Interviewer: The site poses a mixed chemical problem: a hydrophobic patch between helices, bordered by acidic side chains and exposed loop backbone. A binder has to cover the oily part while giving the polar rim suitable partners. The target is monooxygenase YdhR, and the binder is a nanobody.

Target sequence: MAHLLQMDFKMKGPFGDEMAKEFSDLAKSINEEDGFIWKIWTENPEKNEAGGIYLFETKEAAENYLEMHSKRITSFGITDINAKIFNINAPLTHITKGPLKTLQG

Starting nanobody: QWQLVESGGGLVQAGGSLRLSCTASGFTFSFYAMGWYRQTAGNEREWVAFININGGTTYADSVKGRFTISRDNAKNTVYLQMNSLKPEDTAVYYCATVKALMGPRPGGAKYWGQGTPVTVSS

Backbone model:
């Protein structure tokens, strides 16, 4: 059953195009994680925040990624990490057209 | 243009100390984790020390307790204090920015300086 990981943290920068350049190798590596479906990368430069909304195939995949990634970003010096894993209400998400599968171009 | 310039290398007797500096320009230094690496002739670069954006540090086992990495964001500079030097510490030392969240190993380093040679005589 698909699960959503919601994560944000404090980060002074980089943001925007510089963030895209700096984090591109990380983004490519995430595609190889077990059970990963997609990620929306989020940023709020005005409040020094960054993060993402992730969809995983299973709760275990989301939990495994959260554990590994939280350690990784803490080791890099990132602070104020907020993370939650949610079940998805599929009927409501369908009505509002939320993507529960790999996004199509 | 991003630049990293190492300095402070030289010849030192075993048991002695050196302080290496690496000065950055062309980017917002405080956004990036930094690493020190070293290379001996005929070998691949090896990781020595890592400092994160908040000053947290980690070290290779071979240098723990002898080397200290530090940073001064106001001066755009990262330092490596090398104490109790051994002949096996002889190498060219490089600083580099560490790719965001990829870790300190050589494959995680992105922008490199030119290096500063260190020779430790026995």
């Amino acid at each position: 059953m698909a699960h959503l990981l919601q994560m944000d943290f404090k980060m002074k920068g980089p943001f925007g195009d510089e963030m895209a350049k700096e984090f591109s190798d990380l983004a490519k590596s995430i595609n190889e994680e077990d059970g990963f479906i997609w990620k929306i990368w989020t940023e709020n430069p005005e409040k020094n925040e960054a993060g993402g909304i992730y969809l995983f195939e299973t709760k275990e995949a989301a939990e495994n990624y959260l554990e590994m990634h939280s350690k990784r970003i803490t080791s890099f010096g990132i602070t104020d990490i907020n993370a939650k894993i949610f079940n998805i209400n599929a009927p409501l998400t369908h009505i509002t057209k939320g993507p529960l599968k790999t996004l199509q171009g | 243009q991003w630049q990293l310039v190492e300095s402070g290398g030289g010849l030192v007797q075993a048991g002695g100390s050196l302080r290496l500096s690496c000065t950055a320009s062309g980017f917002t230094f405080s956004f990036y984790a930094m690493g020190w690496y070293r290379q001996t002739a005929g070998n691949e670069r090896e990781w020595v020390a890592f400092i994160n954006i908040n000053g947290g540090t980690t070290y290779a086992d071979s240098v723990k307790g002898r080397f200290t990495i530090s940073r001064d964001n106001a001066k755009n500079t990262v330092y490596l204090q090398m104490n109790s030097l051994k002949p096996e510490d002889t190498a060219v030392y490089y600083c580099a920015t560490v790719k965001a969240l990829m870790g300190p190993r050589p494959g995680g380093a992105k922008y490199w300086g030119q290096g500063t040679p260190v020779t430790v005589s026995s």

How do they meet?

Designer: None of these binders has been made or assayed, so structures and binding effects alike are predictions. Numbering runs sequentially along each chain, with no antibody scheme.

The nanobody's CDR1 lies against the target's K12 to P14 loop, and CDR2 follows the backbone from target S75 to G77. CDR3 reaches the hydrophobic patch around target L26 and F76, along with the acidic E22 and D25. This design is our first incumbent, the running best against which each round is judged.

Interviewer: What does N52Y do in CDR2?

Designer: Predicted binding is far weaker. Binder N52 hydrogen-bonds to the backbone of target S75 and rests against F76 and G77. With tyrosine, no reliable pose emerges. A large ring probably cannot stand in for a short amide so close to the target's backbone.

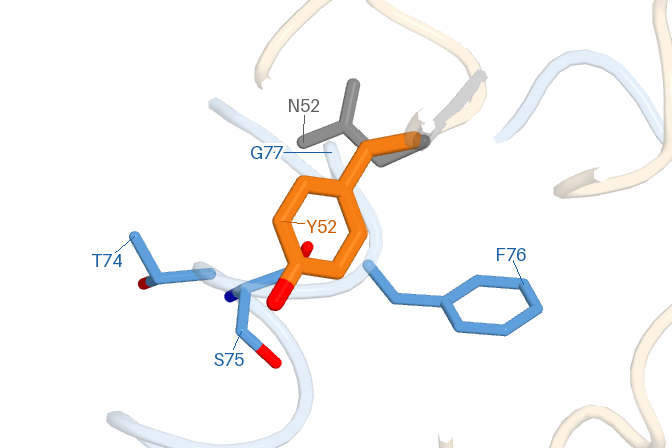
N52Y laid onto the earlier pose near target S75, F76 and G77, with the old side chain gray, the new one orange and target residues blue. The close-ups each come from a single predicted structure, whose polar contacts are dashed; the discussion ignores those that don't recur across predictions.

Interviewer: And Y32F+L101I?

Designer: The pair makes modelled binding much weaker. In CDR1, Y32 touches target P14 and E22 and hydrogen-bonds to E18. In CDR3, L101 sits among target F23, L26, R72, I73 and F76. Phenylalanine lacks the hydroxyl, and isoleucine branches nearer the backbone. Either could matter, but the variant's placement is uncertain and the effects cannot be separated.

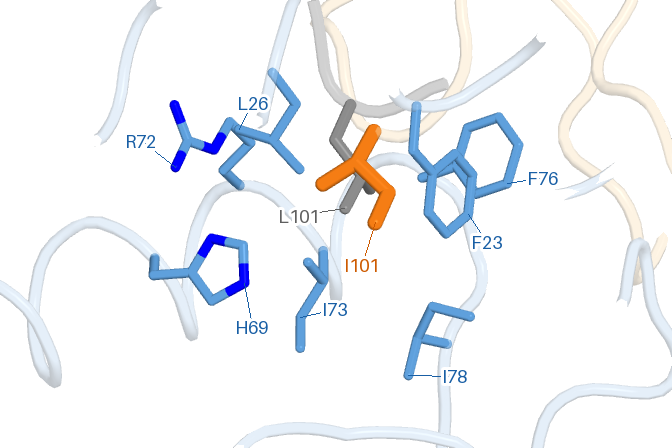
L101I among target F23, L26, R72, I73 and F76.

Interviewer: What about A100P, in CDR3?

Designer: Predicted binding is far stronger, and this becomes the incumbent. Proline keeps alanine's packing against target E22 and F23, though the backbone hydrogen bond to E22 goes. Binder W2 and K110 gain packing against E22, while L101 loses touch with target F23. Proline restricts the backbone, so it may hold the loop in a shape that suits the site.

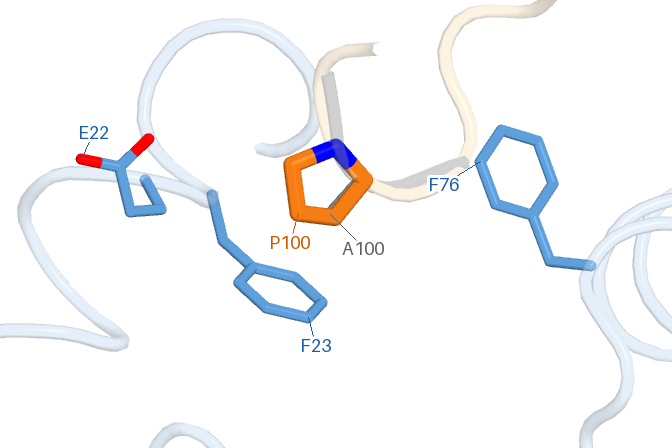
A100P beside target E22, F23 and F76.

Interviewer: With P100 in place, how does F31V fare?

Designer: It is expected to bind much more weakly. The ring of F31, in CDR1, lies along target K12, G13 and P14. Valine keeps K12 and G13 but misses P14. Aromatic rings stack well on proline, so that loss is a plausible cause.

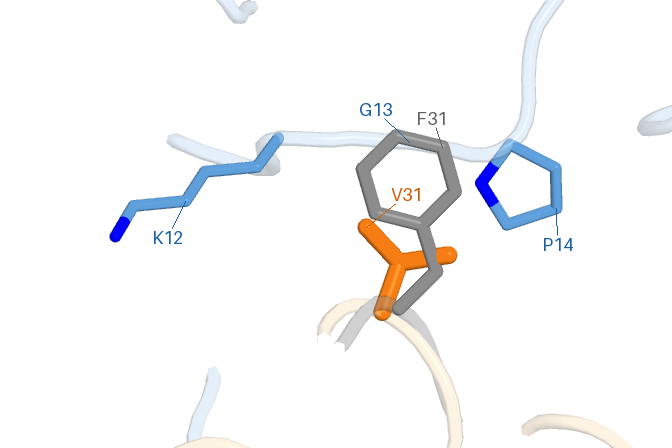
F31V against target K12, G13 and P14.

Interviewer: What comes of K110Y?

Designer: Far weaker binding, by prediction. K110 in CDR3 both leans on target E22 and forms a salt bridge with it. Tyrosine preserves only the packing, which suggests that the positive charge is what counts beside this acid.

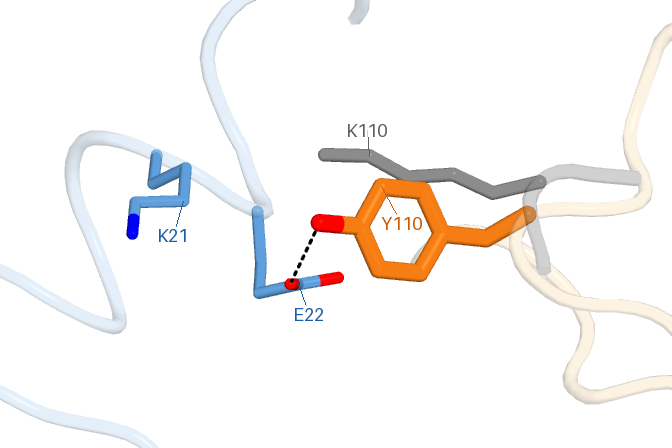
K110Y near target K21 and E22.

Interviewer: And F31G?

Designer: Computed binding is much weaker. Glycine removes the whole side chain that covers target K12 to P14, and the nanobody has no dependable placement. Extra flexibility in CDR1 may add to the cost.

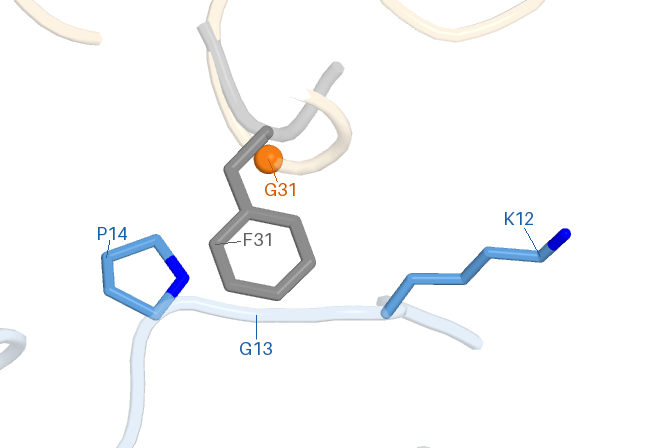
F31G beside target K12, G13 and P14.

Interviewer: How does the round with I53V+L101T go?

Designer: The prediction is far weaker binding, with the pose unresolved. Binder I53 makes a backbone-to-backbone hydrogen bond with target F76 and touches G77. Valine could in principle keep that bond, whereas threonine at 101 brings a hydroxyl toward target L26, I73 and F76. I suspect the threonine, but neither substitution is isolated.

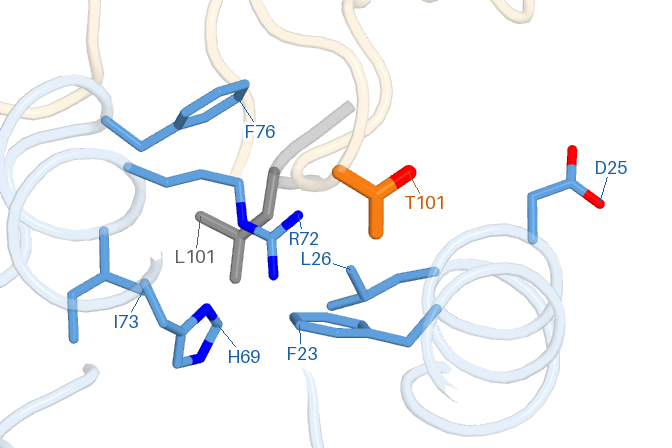
L101T superimposed on the earlier pose, among target L26, R72, I73 and F76.

Interviewer: What happens with F31Q?

Designer: Binding comes out much weaker in the model. Glutamine has length, but it is polar and flexible where phenylalanine offers the target's K12 to P14 loop a broad, flat face. That reading is an inference, since the variant has no trustworthy pose.

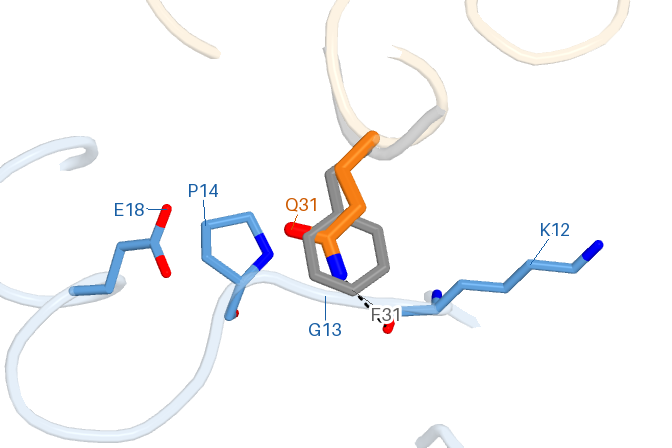
F31Q near target K12, G13, P14 and E18.

Interviewer: And F31L+V98A?

Designer: Together they leave predicted binding far weaker and the complex ill defined. Leucine keeps position 31 hydrophobic but lacks the ring, while alanine trims the CDR3 side chain that meets target F76. Packing could suffer at either place.

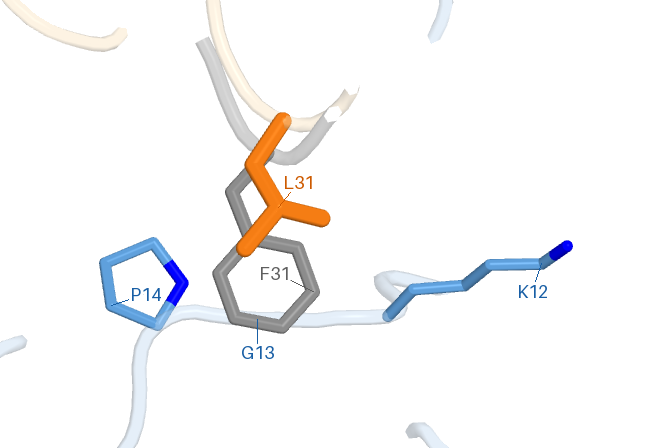
F31L alongside target K12, G13 and P14.

Interviewer: What does N52I give?

Designer: Much weaker expected binding, and no settled pose. Isoleucine is close to asparagine in size, but its side chain cannot hydrogen-bond to the backbone of target S75. Taken with N52Y, this suggests that the position needs a compact polar group.

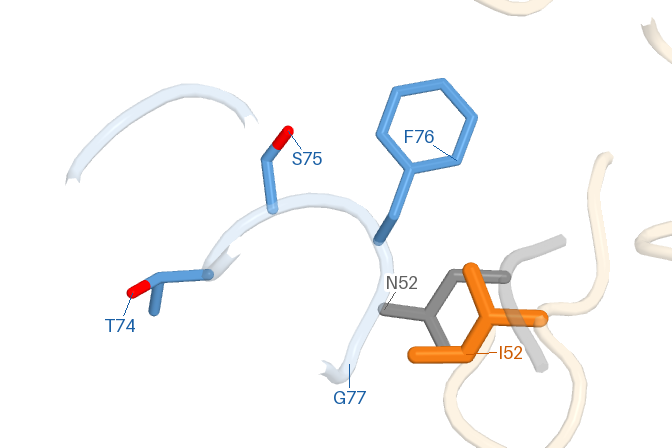
N52I next to target T74, S75, F76 and G77.

Interviewer: How about L101E?

Designer: Modelled binding becomes far weaker. Leucine contacts target L26, R72, I73 and F76; glutamate retains only L26 and puts a negative charge near target D25. Its neighbours suffer too: binder K99 loses its salt bridge to D25, M102 its packing on D25, and P100 its packing on E22. Repulsion and lost hydrophobic contact probably unsettle the loop together.

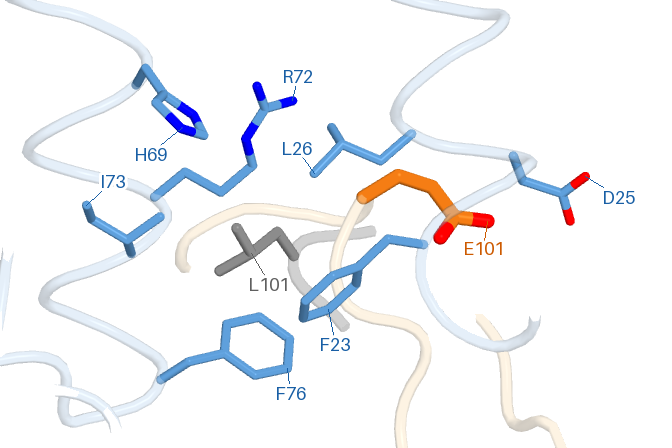
L101E among target D25, L26, R72, I73 and F76.

Interviewer: And L101I+Y111R?

Designer: That variant is predicted to bind much more weakly. In the incumbent, Y111 of CDR3 hydrogen-bonds to target E22. Arginine might seem to suit an acid, but its geometry differs, and isoleucine also reshapes the contact with the hydrophobic patch. Without a credible pose, the contacts cannot say which is responsible.

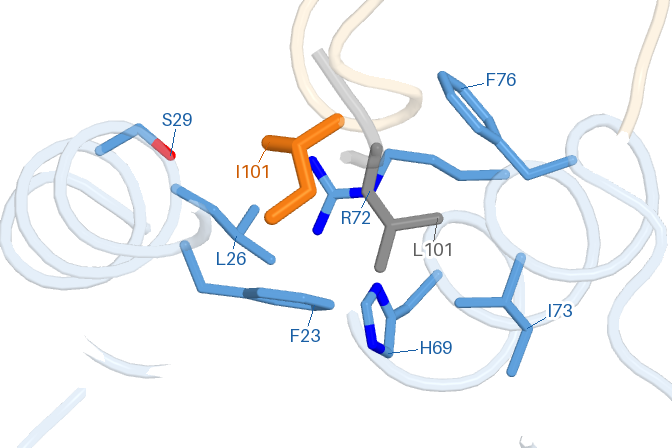
L101I laid onto the earlier pose, near target L26, R72, I73 and F76.

Interviewer: What is the result of N52F+P100R?

Designer: Far weaker computed binding, with no clear docking arrangement. Phenylalanine removes the amide that bonds to target S75, and arginine replaces the rigid proline against target E22 and F23. Any attraction between arginine and E22 appears insufficient to compensate.

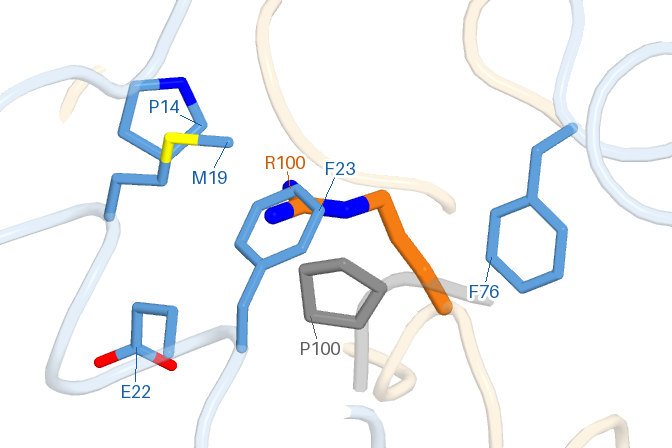
P100R overlaid on the earlier pose, beside target E22, F23 and F76.

Interviewer: What about Y32F+I53F?

Designer: Predicted binding is much weaker, and the pose is unreliable. Position 32 loses the hydroxyl for target E18, while position 53 gains bulk beside target F76 and G77. Both pairs containing Y32F fare badly, which hints that the hydroxyl matters without proving it.

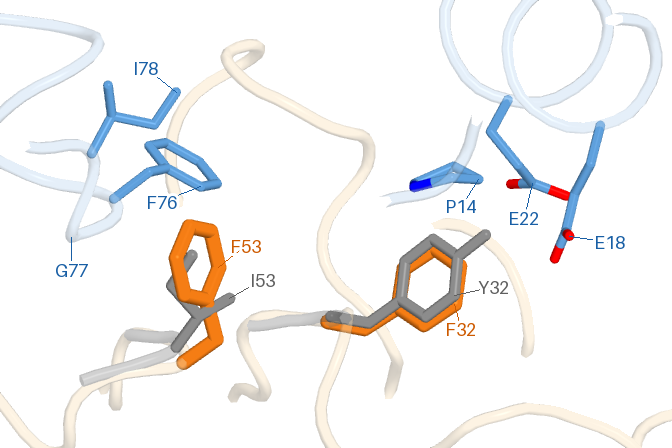
Y32F+I53F with target P14, E18, E22, F76 and G77.

Interviewer: And L101W?

Designer: This gives stronger predicted binding and becomes the incumbent, with P100 retained. Tryptophan keeps target L26, I73 and F76, gives up R72, and reaches F9, M11, F23, H69 and I78. It seems to fill hydrophobic space that leucine leaves empty. Elsewhere, binder W2 gains contact with target E18, while packing is lost between binder N54 and target G77, and from binder P100 and K110 to target E22.

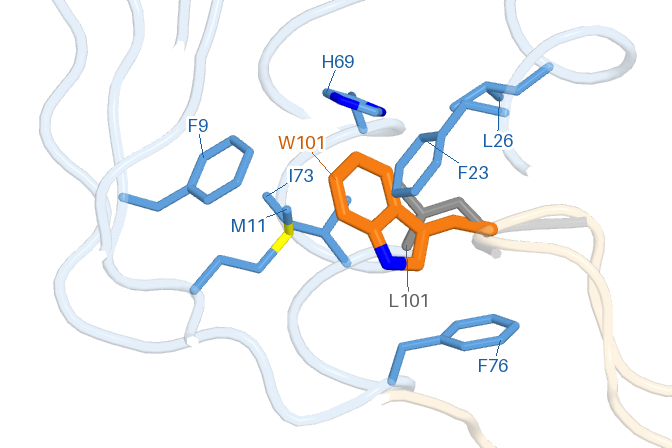
L101W among target F9, M11, F23, L26, H69, I73 and F76.

Interviewer: From there, what does W101Y+M102F do?

Designer: Binding is stronger again in the model, so both substitutions pass into the incumbent. Tyrosine lets go of target F9 and M11, regains R72 and keeps the rest of tryptophan's partners. At 102, methionine by now touches only target L26, whereas phenylalanine covers D25 as well. Binder W2 loses its contact with target E18. The adjacent rings may fit the patch better as a pair, but neither can take the credit alone.

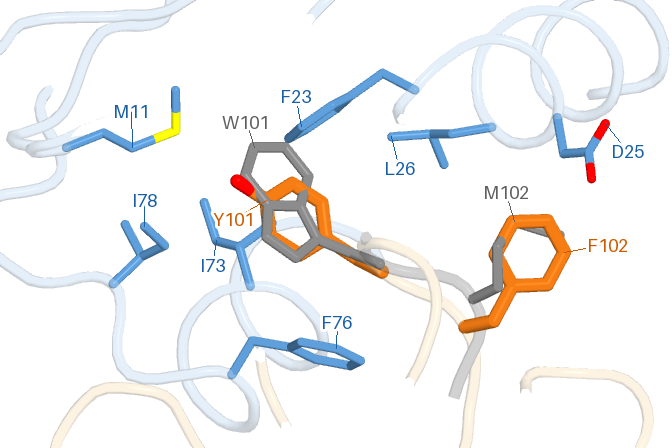
W101Y+M102F with target F23, D25, L26, I73, F76 and I78.

Interviewer: How does Y32G compare?

Designer: Its expected binding is far weaker. Glycine can supply neither the ring against target P14 and E22 nor the hydrogen bond to E18, and no convincing pose remains. This lone substitution supports a role for Y32, though it cannot distinguish ring, hydroxyl and backbone stiffness.

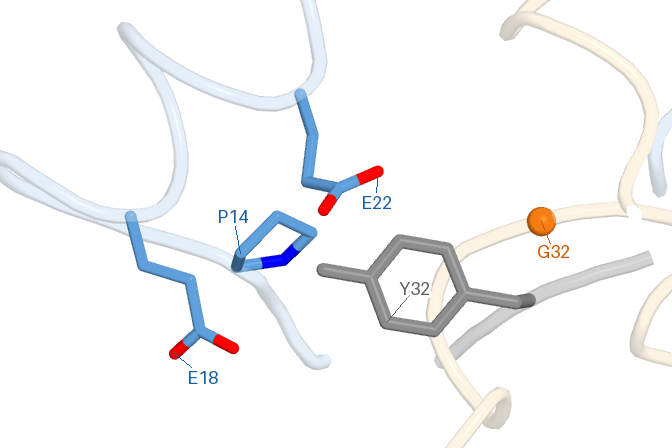
Y32G near target P14, E18 and E22.

Interviewer: And P100N?

Designer: Much weaker binding is predicted, with an uncertain pose. In this incumbent, proline touches just target F23. So large a penalty for so modest a contact fits the idea that proline shapes CDR3, although a polar amide beside F23 could also be costly.

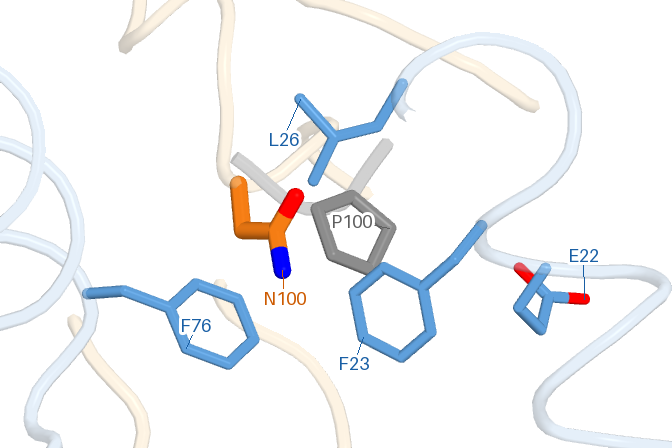
P100N beside target E22, F23, L26 and F76.

Interviewer: What happens with V98I+Y101G?

Designer: Modelled binding is far weaker. Tyrosine's broad contact with the patch shrinks to glycine grazing target L26, R72 and F76, and I98 only brushes F76 despite being larger than valine. Binder I53 and P100 pick up packing on F76 while binder F50 loses it. The emptied patch is the likelier cause, though V98I may contribute.

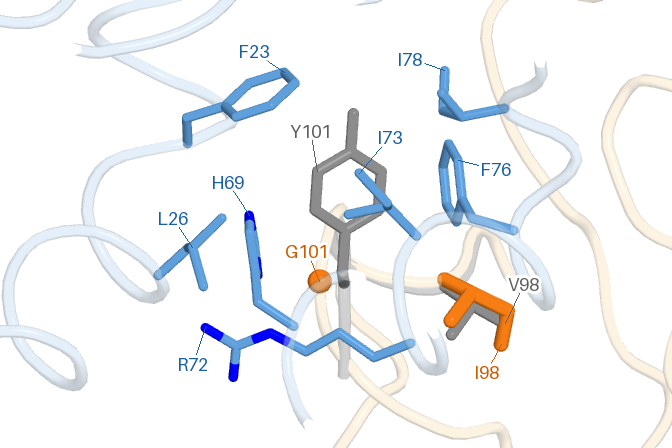
V98I+Y101G with target F23, L26, R72, I73 and F76.

Interviewer: Which design ranks highest overall?

Designer: The one carrying A100P+L101Y+M102F, whose predicted binding is far stronger than the starting nanobody's and whose interface is modelled with confidence.

Its sequence: QWQLVESGGGLVQAGGSLRLSCTASGFTFSFYAMGWYRQTAGNEREWVAFININGGTTYADSVKGRFTISRDNAKNTVYLQMNSLKPEDTAVYYCATVKPYFGPRPGGAKYWGQGTPVTVSS

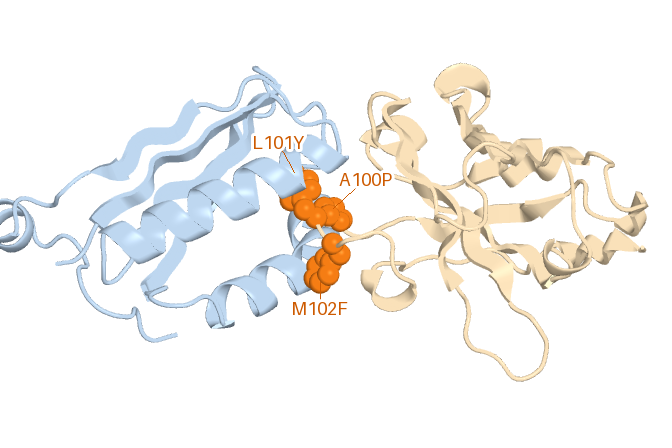
The whole final complex, target pale blue and binder pale orange, with the side chains of A100P+L101Y+M102F as orange spheres.

Interviewer: So what does this target want from a binder?

Designer: At the centre, the predictions favor a large aromatic at binder 101, set among target F23, L26, I73, F76 and I78. Proline precedes it at 100, and the best combination pairs Y101 with F102. Binder A33, F50 and V98 complete the packing around target F76.

At the rim, they favor an aromatic F31 along the target's K12 to P14 loop, Y32 reaching target E18, and a compact N52 that joins I53 and N54 in hydrogen-bonding to the target's S75 to G77 backbone. The acids take complementary partners: binder K99 for target D25, and binder K110 and Y111 for target E22.

They disfavor an acid at 101, shrinking the CDR1 aromatics, and replacing the amide at 52, the proline at 100 or the charge at 110. Small or beta-branched residues at 101 also look unpromising, though that evidence comes only from paired substitutions.